The target is the UPF0166 protein aq_448 from Aquifex aeolicus: MKEVLMRIYSSKEENLEDYINKLFEGGIRGAVVLQGIAGFGKGREFHSEEIEVLSYELPVVIEVVEDREKLLNFLKENRETFKNCYITFERVKVWE

The starting antibody Fv, numbered sequentially along each chain (H: heavy, L: light, target residues unprefixed), is: VH: QVQLVQSGAEVKKPGASVKVSCKASGYTFTNDLMHWVRQAPGQGLEWMGYIWTKLGRTKYNEKFKGKATMTSDTSASTAYMELSSLRSDDTAVYYCARGSFGWRYFDYWGQGTTVTVSS VL: DIVMTQSPSTLSASVGDRVTITCKASQSIVSSVAWYQQKPGKAPKLLISDAKKLQSGVPSRFSGSGSGTEFTLTISSLQPDDFATYFCQQDWRVPLTFGQGTKLEIK

This is the structural model for those sequences.
């Protein structure tokens, strides 16, 4: 089937732990959380390591590589949790 | 090496409770979901729910809400399922089963615990 | 809930026969099917996950196929050890559900 890279854009202050827990309980085999050192979103408030050294507002990205249909089904099953998240997909090839 | 060992058979009267245990060995108990599946005599398999042993989070099949309570003791690597207000149609074999890495299919099963409810 | 319907309910066959067991899902579940073998008085044993993925230690005479709504378990040459009850299970959505089972008997 078609493998995709899903990225969930979040912050440490948001319900990051709940997102990871939902991914695990949903049978998604792996997720990686990447720490951003600076960024801004729709609020246009700039966040950086220099300003946010001890803050949970620093950006994070949750990355998942999985079958496209499985990820779409997961998001439907957990719609209340993810309905307001900024999520992107891109096609990838997985080394087998 | 992975092994799930369940408590012995139970005979109960209607209205009683029973608590079935499932002791895990050969893997990190807190890494996986523990599921419970029942099989009434001569019947198929019926999924009851799971507990995520790390967090104590549970998900029940709606059919068994209020009937079953799933708990775990991480220090003893043991999962438990309690059935309350037993009725004769609760007579079944109850299995614990591991969903490795959050998988929703079961690679290891306990030997089963027979619960018999009779007057 | 996703209903899993197996056919046949009982299958009689001889050692050496090729047999197939079919499982139909009430909606598309892509490839989210597992197959189990259960002998009397014993717990089920996982044979196949993800419709086709043979589990470690399971003989290669077992194979799975299908996608969407229809799935098959095939035993290419029956052995005496294969006479048992077989169940399919969908792992697409909670509540997880099993087929009603197929009893494979010696002819």
């Amino acid at each position: 089937m078609k493998e995709v890279l899903m990225r969930i854009y979040s912050s440490k202050e948001e319900n990051l732990e709940d997102y990871i827990n939902k991914l695990f309980e949903g049978g998604i085999r792996g997720a990686v959380v990447l720490q951003g050192i600076a960024g801004f979103g729709k609020g246009r408030e700039f966040h950086s390591e220099e300003i946010e050294v001890l803050s949970y507002e620093l950006p994070v990205v949750i990355e998942v590589v999985e079958d496209r249909e499985k990820l779409l089904n997961f998001l439907k099953e957990n719609r209340e949790t993810f309905k307001n998240c900024y999520i992107t997909f891109e096609r990838v090839k997985v080394w087998e | 090496q992975v092994q799930l060992v369940q408590s012995g058979a139970e005979v109960k009267k209607p209205g009683a409770s029973v608590k079935v245990s499932c002791k895990a060995s050969g893997y990190t108990f807190t890494n996986d979901l523990m599921h419970w599946v029942r099989q009434a005599p001569g019947q198929g398999l019926e999924w009851m729910g799971y507990i995520w042993t790390k967090l104590g989070r549970t998900k029940y099949n709606e059919k068994f809400k209020g009937k079953a309570t799933m708990t775990s003791d991480t220090s003893a690597s043991t999962a438990y399922m309690e059935l309350s207000s037993l009725r004769s149609d609760d007579t079944a074999v109850y299995y614990c089963a591991r969903g490795s890495f959050g998988w929703r299919y079961f690679d290891y099963w306990g030997q089963g615990t027979t619960v018999t409810v009779s007057s | 809930d996703i209903v899993m319907t197996q056919s046949p309910s009982t299958l009689s066959a001889s050692v050496g026969d090729r047999v197939t067991i079919t499982c139909k899902a009430s909606q598309s579940i892509v490839s989210s099917v597992a197959w189990y073998q259960q002998k009397p008085g014993k717990a089920p044993k996982l044979l196949i996950s993800d419709a086709k993925k043979l589990q470690s230690g399971v003989p290669s005479r077992f194979s799975g196929s299908g996608s969407g709504t229809e799935f098959t378990l095939t035993i290419s040459s029956l052995q005496p050890d294969d006479f048992a009850t077989y169940f399919c299970q969908q792992d697409w959505r909670v509540p997880l559900t099993f087929g009603q089972g197929t009893k494979l008997e010696i002819k």

All structures and binding changes here are computed predictions, not measurements.

## Design 1

H:Trp52 in CDR-H2 rests against Asn21, Phe24 and Glu25 on a target helix, while L:Lys53 has no steady contact. Do H:W52M and L:K53V hurt binding?

Yes, predicted binding falls, and the starting design remains the baseline. The variant has no reliable pose to inspect, but flexible methionine may cover the helix less well than an aromatic ring.

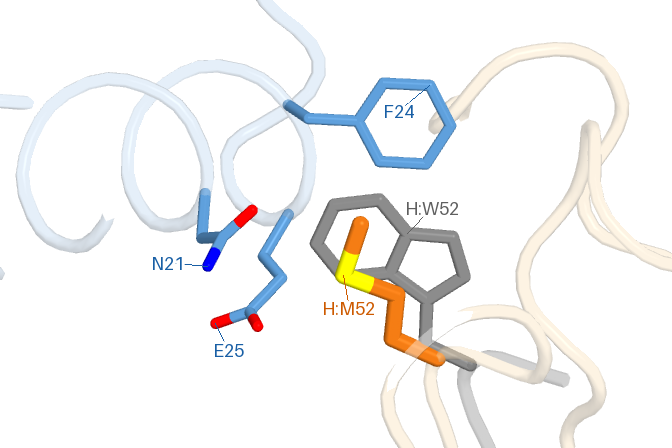
H:W52M is shown with the old side chain in gray, the new in orange, and target Asn21, Phe24 and Glu25 in blue. Throughout, dashed lines are the polar contacts of just the one model drawn; the text follows the consensus of the predictions, so the two can differ.

## Design 2

H:Trp52 lies on that helix, L:Ser32 has no steady partner, and L:Trp92 touches Glu69 and Lys70 and hydrogen-bonds to Asn73. Do H:W52Y, L:S32Y and L:W92Y cost us any binding?

No, predicted binding improves, and this becomes the baseline. H:Tyr52 keeps the helix contacts and adds a hydrogen bond to Asn21. L:Tyr32 lies against Arg29 and Lys70 and bonds to Glu66, while L:Tyr92 bonds to Asp67 and the Lys70 backbone. Elsewhere, bonds to Glu17 and Glu25 appear as bonds to Asn73 and Glu77 disappear. Tyrosine's ring and hydroxyl probably suit this polar surface, though no single mutation can take the credit.

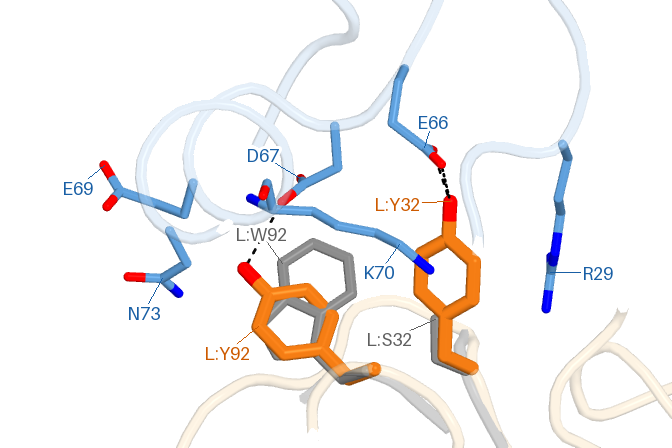
L:W92Y and L:S32Y are shown with target Arg29, Glu66, Asp67, Glu69, Lys70 and Asn73.

## Design 3

H:Tyr50 hydrogen-bonds to Glu25, L:Val30 touches Asp67, and L:Asp50 forms a salt bridge with Arg29. Would a variant with H:Y50K, L:V30N and L:D50W bind more weakly than the baseline, or more strongly?

Far more weakly, the model predicts, so all three are dropped. No trustworthy pose emerges. Removing an acidic partner of Arg29 is one plausible cause.

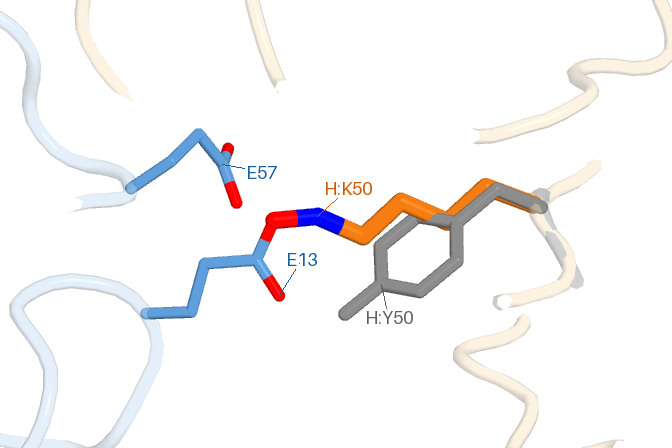
H:Y50K is shown with target Glu13 and Glu57.

## Design 4

H:Leu33 and H:Tyr52 both touch Phe24 and Glu25, the tyrosine also bonds to Asn21, and L:Asp91 pairs with Arg29. How do H:L33P, H:Y52L and L:D91G affect binding?

Very unfavourably: predicted binding drops sharply, the pose is uncertain, and the baseline stays. Besides removing contacts, proline and glycine might change the shapes of their loops.

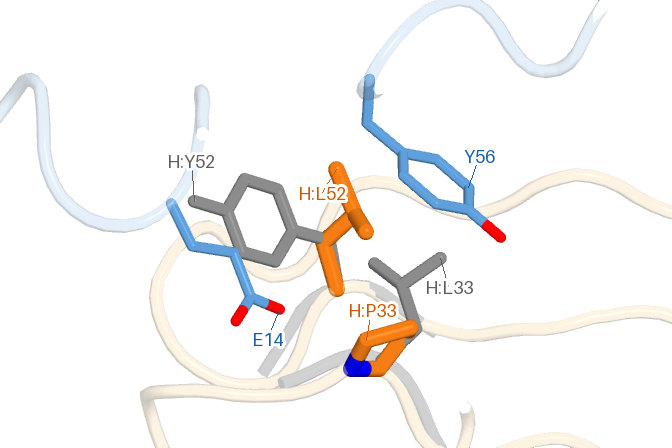
H:Y52L and H:L33P are shown with target Glu14 and Tyr56.

## Design 5

H:Arg104 in CDR-H3 lies over Gly26 and Gly27 and hydrogen-bonds to the Glu25 backbone. Does H:R104F weaken binding?

No, predicted binding looks unaffected, and the baseline is kept. Phenylalanine covers the same glycines while other contacts rearrange, with H:Tyr50 now bonding to the Glu25 backbone. A positive charge seems unnecessary at H:104.

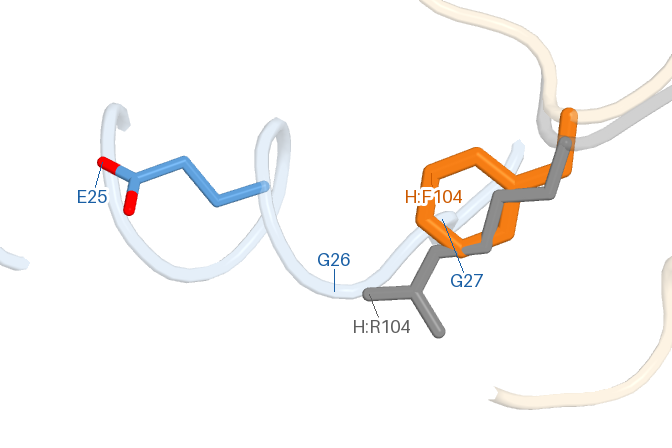
H:R104F is shown with target Glu25, Gly26 and Gly27.

## Design 6

L:Tyr32 contacts Arg29, Glu66 and Lys70, L:Asp50 pairs with Arg29, and L:Val94 grazes Glu77. Do L:Y32R, L:D50P and L:V94K hurt binding?

Yes, predicted binding suffers badly, with no dependable pose, and none is kept. All three make the light chain more positive, which probably suits the area around Arg29 and Lys70 poorly.

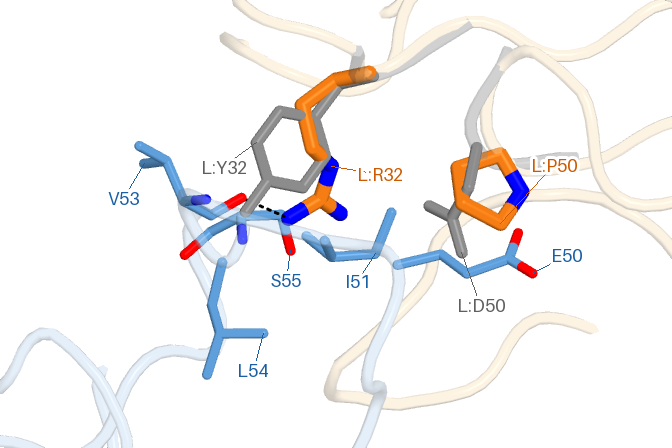
L:Y32R and L:D50P are shown with target Glu50, Ile51, Val53, Leu54 and Ser55.

## Design 7

H:Leu33 in CDR-H1 sits against Phe24 and Glu25. Does H:L33W cost us any binding?

Yes, a large loss is predicted, so leucine stays. The model cannot place the antibody reliably. Tryptophan is also hydrophobic but much bulkier, which suggests that room beside the helix is limited.

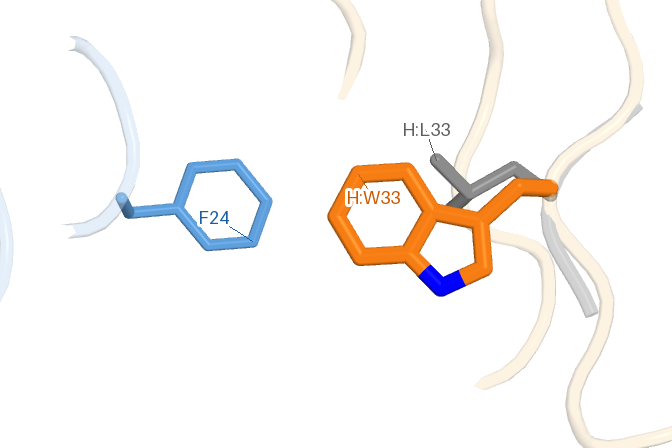
H:L33W is shown with target Phe24.

## Design 8

H:Arg104 still covers Gly26 and Gly27 and bonds to the Glu25 backbone. Would the H:R104T variant bind more weakly or more strongly?

Probably neither: the predictions are roughly equal, and the baseline stands. Threonine only brushes Gly27, while L:Tyr92 gains packing against Asp67. Since both a small polar residue and an aromatic one are tolerated, arginine's contacts here seem to bring little net benefit.

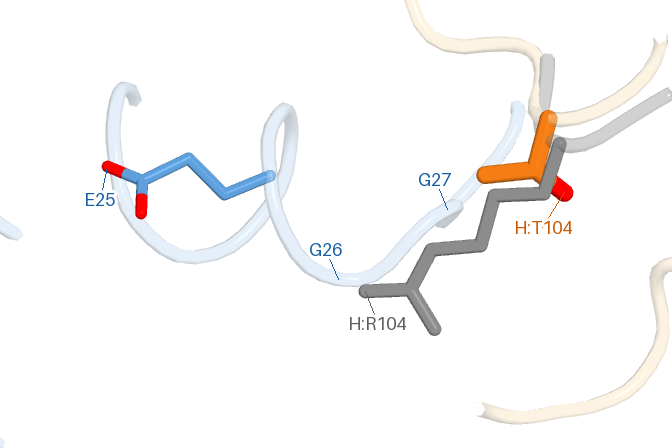
H:R104T is shown with target Glu25, Gly26 and Gly27.

## Design 9

H:Gly102 skims Phe24 and Gly27, H:Trp103 leans on Arg29, and L:Tyr32 contacts Arg29, Glu66 and Lys70. What is the effect of H:G102L, H:W103D and L:Y32W?

Modelled binding is far worse, and the set is discarded. Without a credible pose the cause is open: leucine may crowd the glycine's position, and tryptophan lacks the tyrosine hydroxyl suited to Glu66.

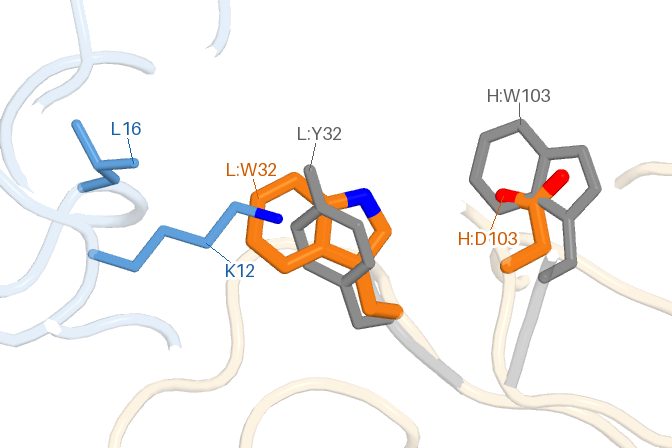
L:Y32W and H:W103D are shown with target Lys12 and Leu16.

## Design 10

H:Tyr52 covers Asn21, Phe24 and Glu25, H:Leu55 touches Asn21, and L:Tyr92 bonds to Asp67 and Lys70. Do H:Y52M, H:L55F and L:Y92W weaken binding?

Yes, severely in the prediction, which settles on no clear pose, so the baseline stays. Losing two hydrogen-bonding tyrosines is a likely reason, although the phenylalanine may contribute.

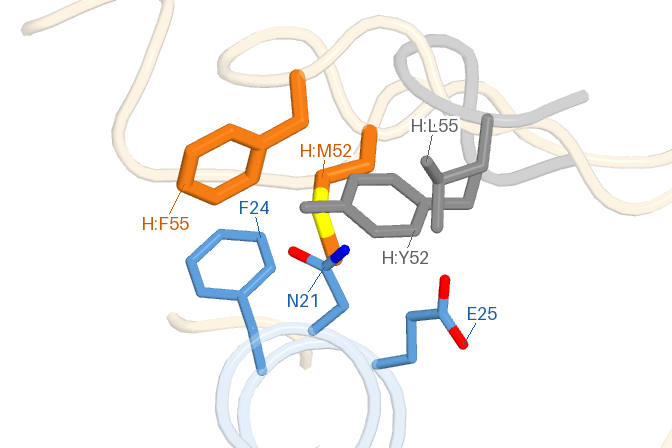
H:Y52M and H:L55F are shown with target Asn21, Phe24 and Glu25.

## Design 11

H:Trp103 rests on Arg29, a target loop residue, while L:Ser31 in CDR-L1 makes no lasting contact. Do H:W103R and L:S31D hurt binding?

No, they are predicted to help, and both enter the baseline. L:Asp31 forms a salt bridge with Arg29 and L:Tyr32 gains a hydrogen bond to it, while L:Asp91 loses its bridge. H:Arg103 lies against Arg29 despite their like charges. Nearby aspartates may offset that repulsion, but the two mutations' effects cannot be separated.

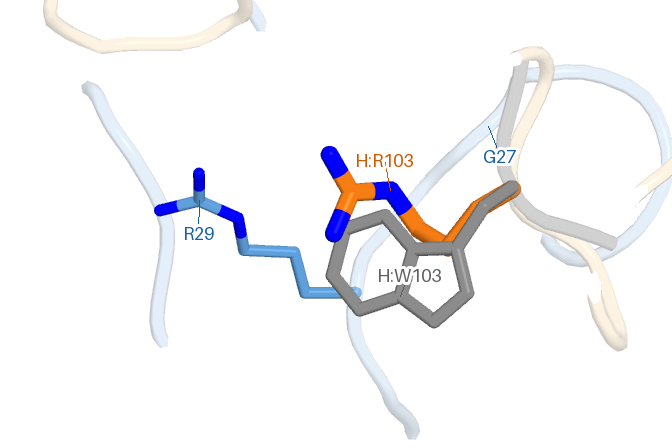
H:W103R is shown with target Gly27 and Arg29.

## Design 12

H:Arg103 touches Arg29. In CDR-L3, L:Arg93 just reaches Asn73 and Glu77, and L:Val94 grazes Glu77. Do H:R103Y, L:R93S and L:V94N cost us anything?

Yes, predicted binding declines, and the baseline is unchanged. H:Tyr103 still meets Arg29, L:Ser93 has no steady contact, and L:Asn94 remains marginal. H:Arg104 also shifts from Gly26 toward Phe24 and Glu25. Two like-charge pairings disappear, so the contacts do not readily explain the loss.

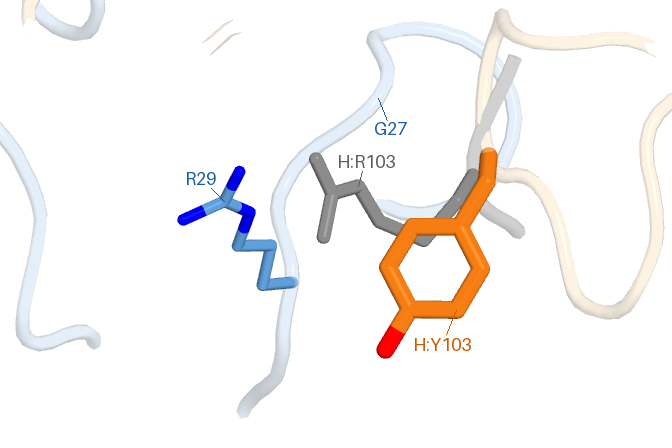
H:R103Y is shown with target Gly27 and Arg29.

## Design 13

H:Thr53 has no regular target contact, L:Asp31 pairs with Arg29, and L:Arg93 brushes Asn73 and Glu77. Would H:T53P, L:D31N and L:R93T make binding weaker or stronger?

Neither, by prediction, so they are not carried forward. H:Pro53 stays off the target, L:Asn31 hydrogen-bonds to Arg29, and L:Thr93 bonds to Glu77. These bonds may compensate for the lost salt bridge, or the bridge may matter little.

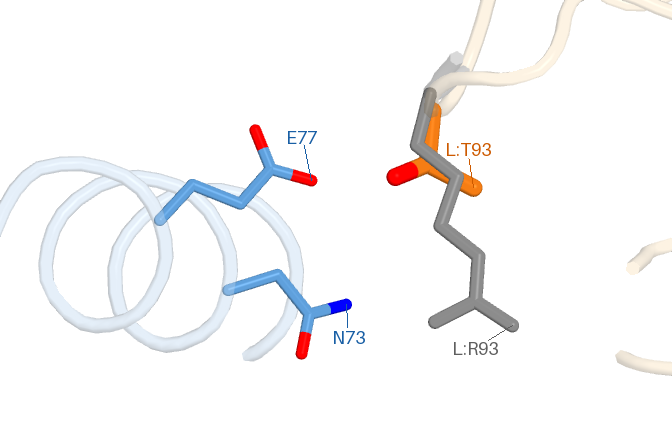
L:R93T is shown with target Asn73 and Glu77.

## Design 14

H:Leu55 touches Asn21, H:Arg104 spans Glu25 to Gly27 near Lys70, and L:Asp31 pairs with Arg29. How do H:L55T, H:R104H and L:D31Q affect binding?

The computed effect is about neutral, and the baseline holds. H:Thr55 still touches Asn21, and H:His104 covers the glycines and bonds to target backbone. L:Gln31 hardly reaches Arg29, which also loses contacts from H:Arg103 and L:Tyr32. Less repulsion near Lys70 and a new salt bridge from H:Lys59 to Glu77 may balance such losses.

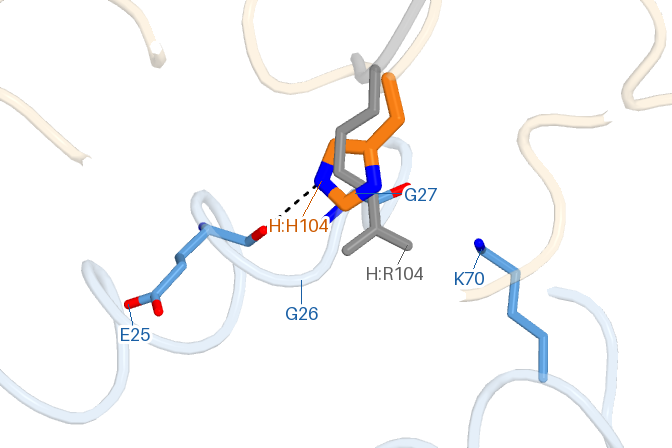
H:R104H is shown with target Glu25, Gly26, Gly27 and Lys70.

## Design 15

H:Gly102 in CDR-H3 makes only glancing contact with Phe24 and Gly27. Does H:G102N weaken binding?

Yes, predicted binding drops steeply, no reliable pose remains, and glycine is kept. The loop may need a backbone shape that favours glycine, or may lack room for a side chain. A residue can matter while touching very little.

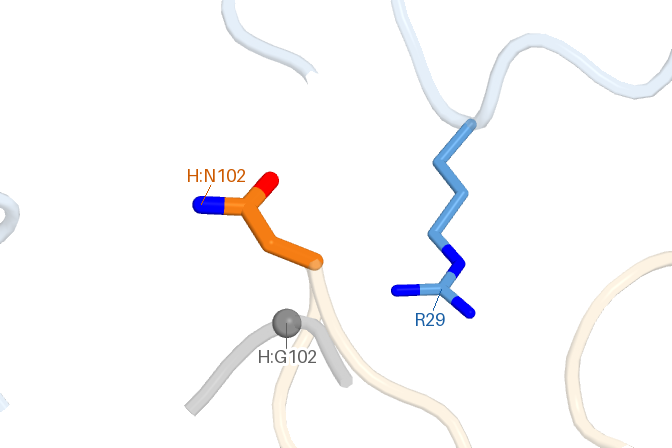
H:G102N is shown with target Arg29.

## Design 16

L:Tyr32 lies against Arg29 and Lys70 and hydrogen-bonds to Arg29 and Glu66. Does L:Y32E hurt binding?

Yes, modelled binding is weaker, so tyrosine stays. Glutamate forms salt bridges with both Arg29 and Lys70, but sits close to the negative Glu66. That repulsion and the cost of burying a charge may outweigh the bridges, leaving neutral tyrosine the better match for this mixed patch.

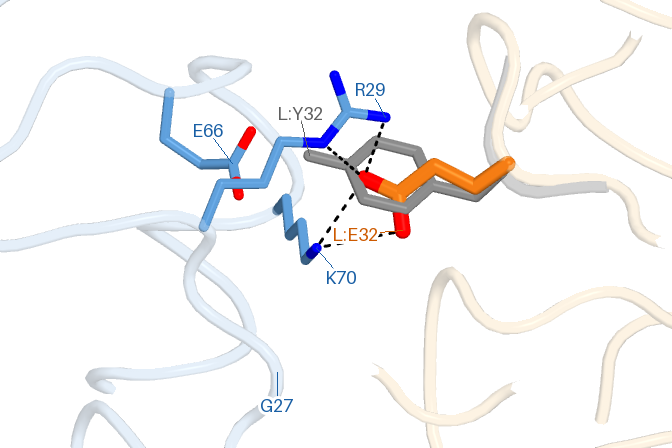
L:Y32E is shown with target Gly27, Arg29, Glu66 and Lys70.

## Design 17

L:Arg93 only skims the helix residues Asn73 and Glu77. Does L:R93L cost us any binding?

No, a slight gain is predicted, and leucine joins the baseline. It settles against Asn73, and H:Arg57 gains packing against Glu25. A shorter, less flexible side chain may sit more steadily at this edge.

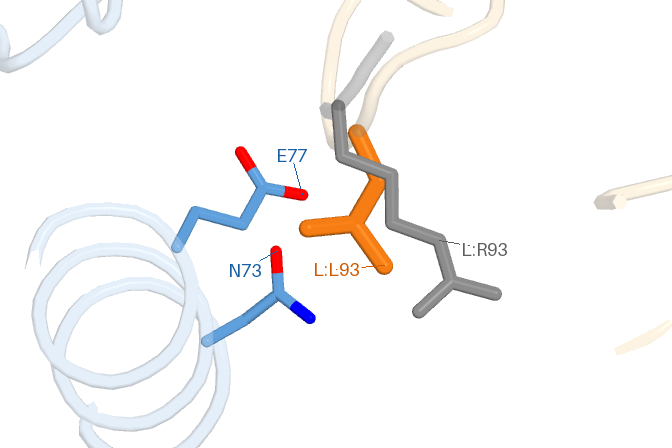
L:R93L is shown with target Asn73 and Glu77.

## Design 18

H:Asp32 and H:Phe101 lightly touch Phe24, while H:Arg104 contacts Glu25, Gly26 and Gly27 close to Lys70. Would H:D32N, H:F101G and H:R104H make binding weaker or stronger?

Stronger, the model predicts, and this becomes the baseline. H:Asn32 has no steady contact, H:Gly101 still grazes Phe24, and H:His104 keeps the backbone bond and glycine contacts without the like-charge pairing with Lys70. That relief may help, but histidine was also part of the neutral design 14, so the other mutations may matter, perhaps through loop shape.

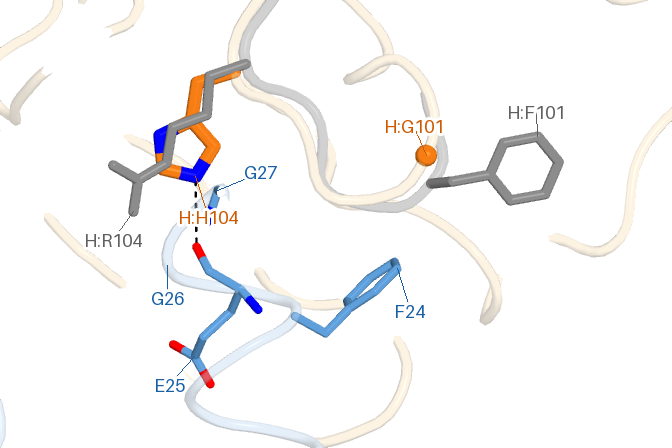
H:R104H and H:F101G are shown with target Phe24, Glu25, Gly26 and Gly27.

## Design 19

H:Lys54 forms a salt bridge with Glu17 and bonds to Asn21, H:Gly102 skims Phe24 and Gly27, and H:Arg103 rests on Arg29. What do H:K54H, H:G102Y and H:R103K do to binding?

Predicted binding suffers greatly, and none is kept. H:Tyr102 gains contacts with Phe24, Ile28 and Arg29, but H:His54 loses both of lysine's bonds, and H:Lys103 keeps the repulsion with Arg29 without the packing. Those losses, or the removal of glycine itself, probably outweigh the added contacts.

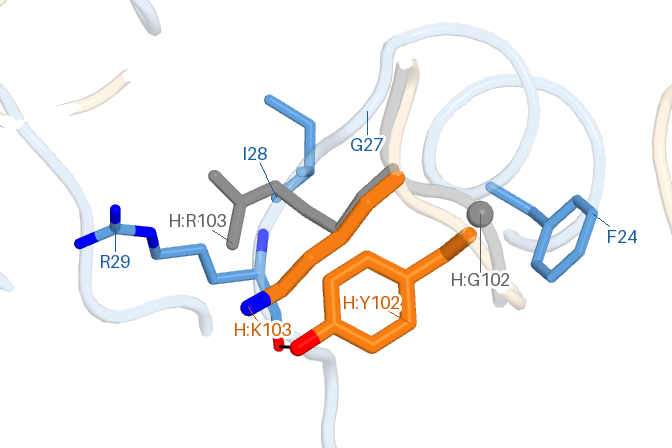
H:G102Y and H:R103K are shown with target Phe24, Gly27, Ile28 and Arg29.

## What the predictions favour

Design 18 is the best overall, with a confidently modelled interface and far better predicted binding than the start. It carries H:D32N, H:W52Y, H:F101G, H:W103R, H:R104H, L:S31D, L:S32Y, L:W92Y and L:R93L.

Its sequence is: VH: QVQLVQSGAEVKKPGASVKVSCKASGYTFTNNLMHWVRQAPGQGLEWMGYIYTKLGRTKYNEKFKGKATMTSDTSASTAYMELSSLRSDDTAVYYCARGSGGRHYFDYWGQGTTVTVSS VL: DIVMTQSPSTLSASVGDRVTITCKASQSIVDYVAWYQQKPGKAPKLLISDAKKLQSGVPSRFSGSGSGTEFTLTISSLQPDDFATYFCQQDYLVPLTFGQGTKLEIK

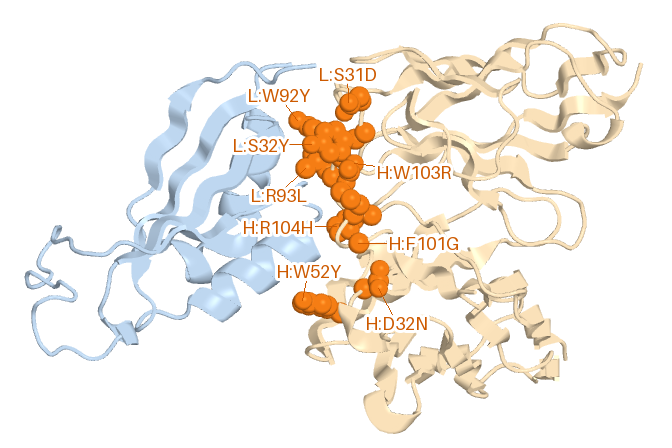
The final complex is shown with the target in pale blue, the binder in pale orange, and side chains that differ from the start as orange spheres.

Along the target helix from Glu17 to Gly26, the predictions favour packing combined with polar bonds: tyrosines at H:50 and H:52, a moderately sized leucine at H:33, and H:Lys54 and H:Arg57 to pair with Glu17 and Glu25. Around Arg29, Glu66, Asp67 and Lys70, they favour tyrosines at L:32 and L:92, aspartate at L:50 and a polar partner at L:31, with H:Arg103 lying against Arg29. Many of these preferences rest on modelled contacts or grouped mutations.

Single mutations give the clearest guidance. The predictions favour keeping glycine at H:102, slightly prefer leucine at L:93, and accept varied side chains at H:104. They argue against tryptophan's bulk at H:33, a charge at L:32 and a side chain at H:102.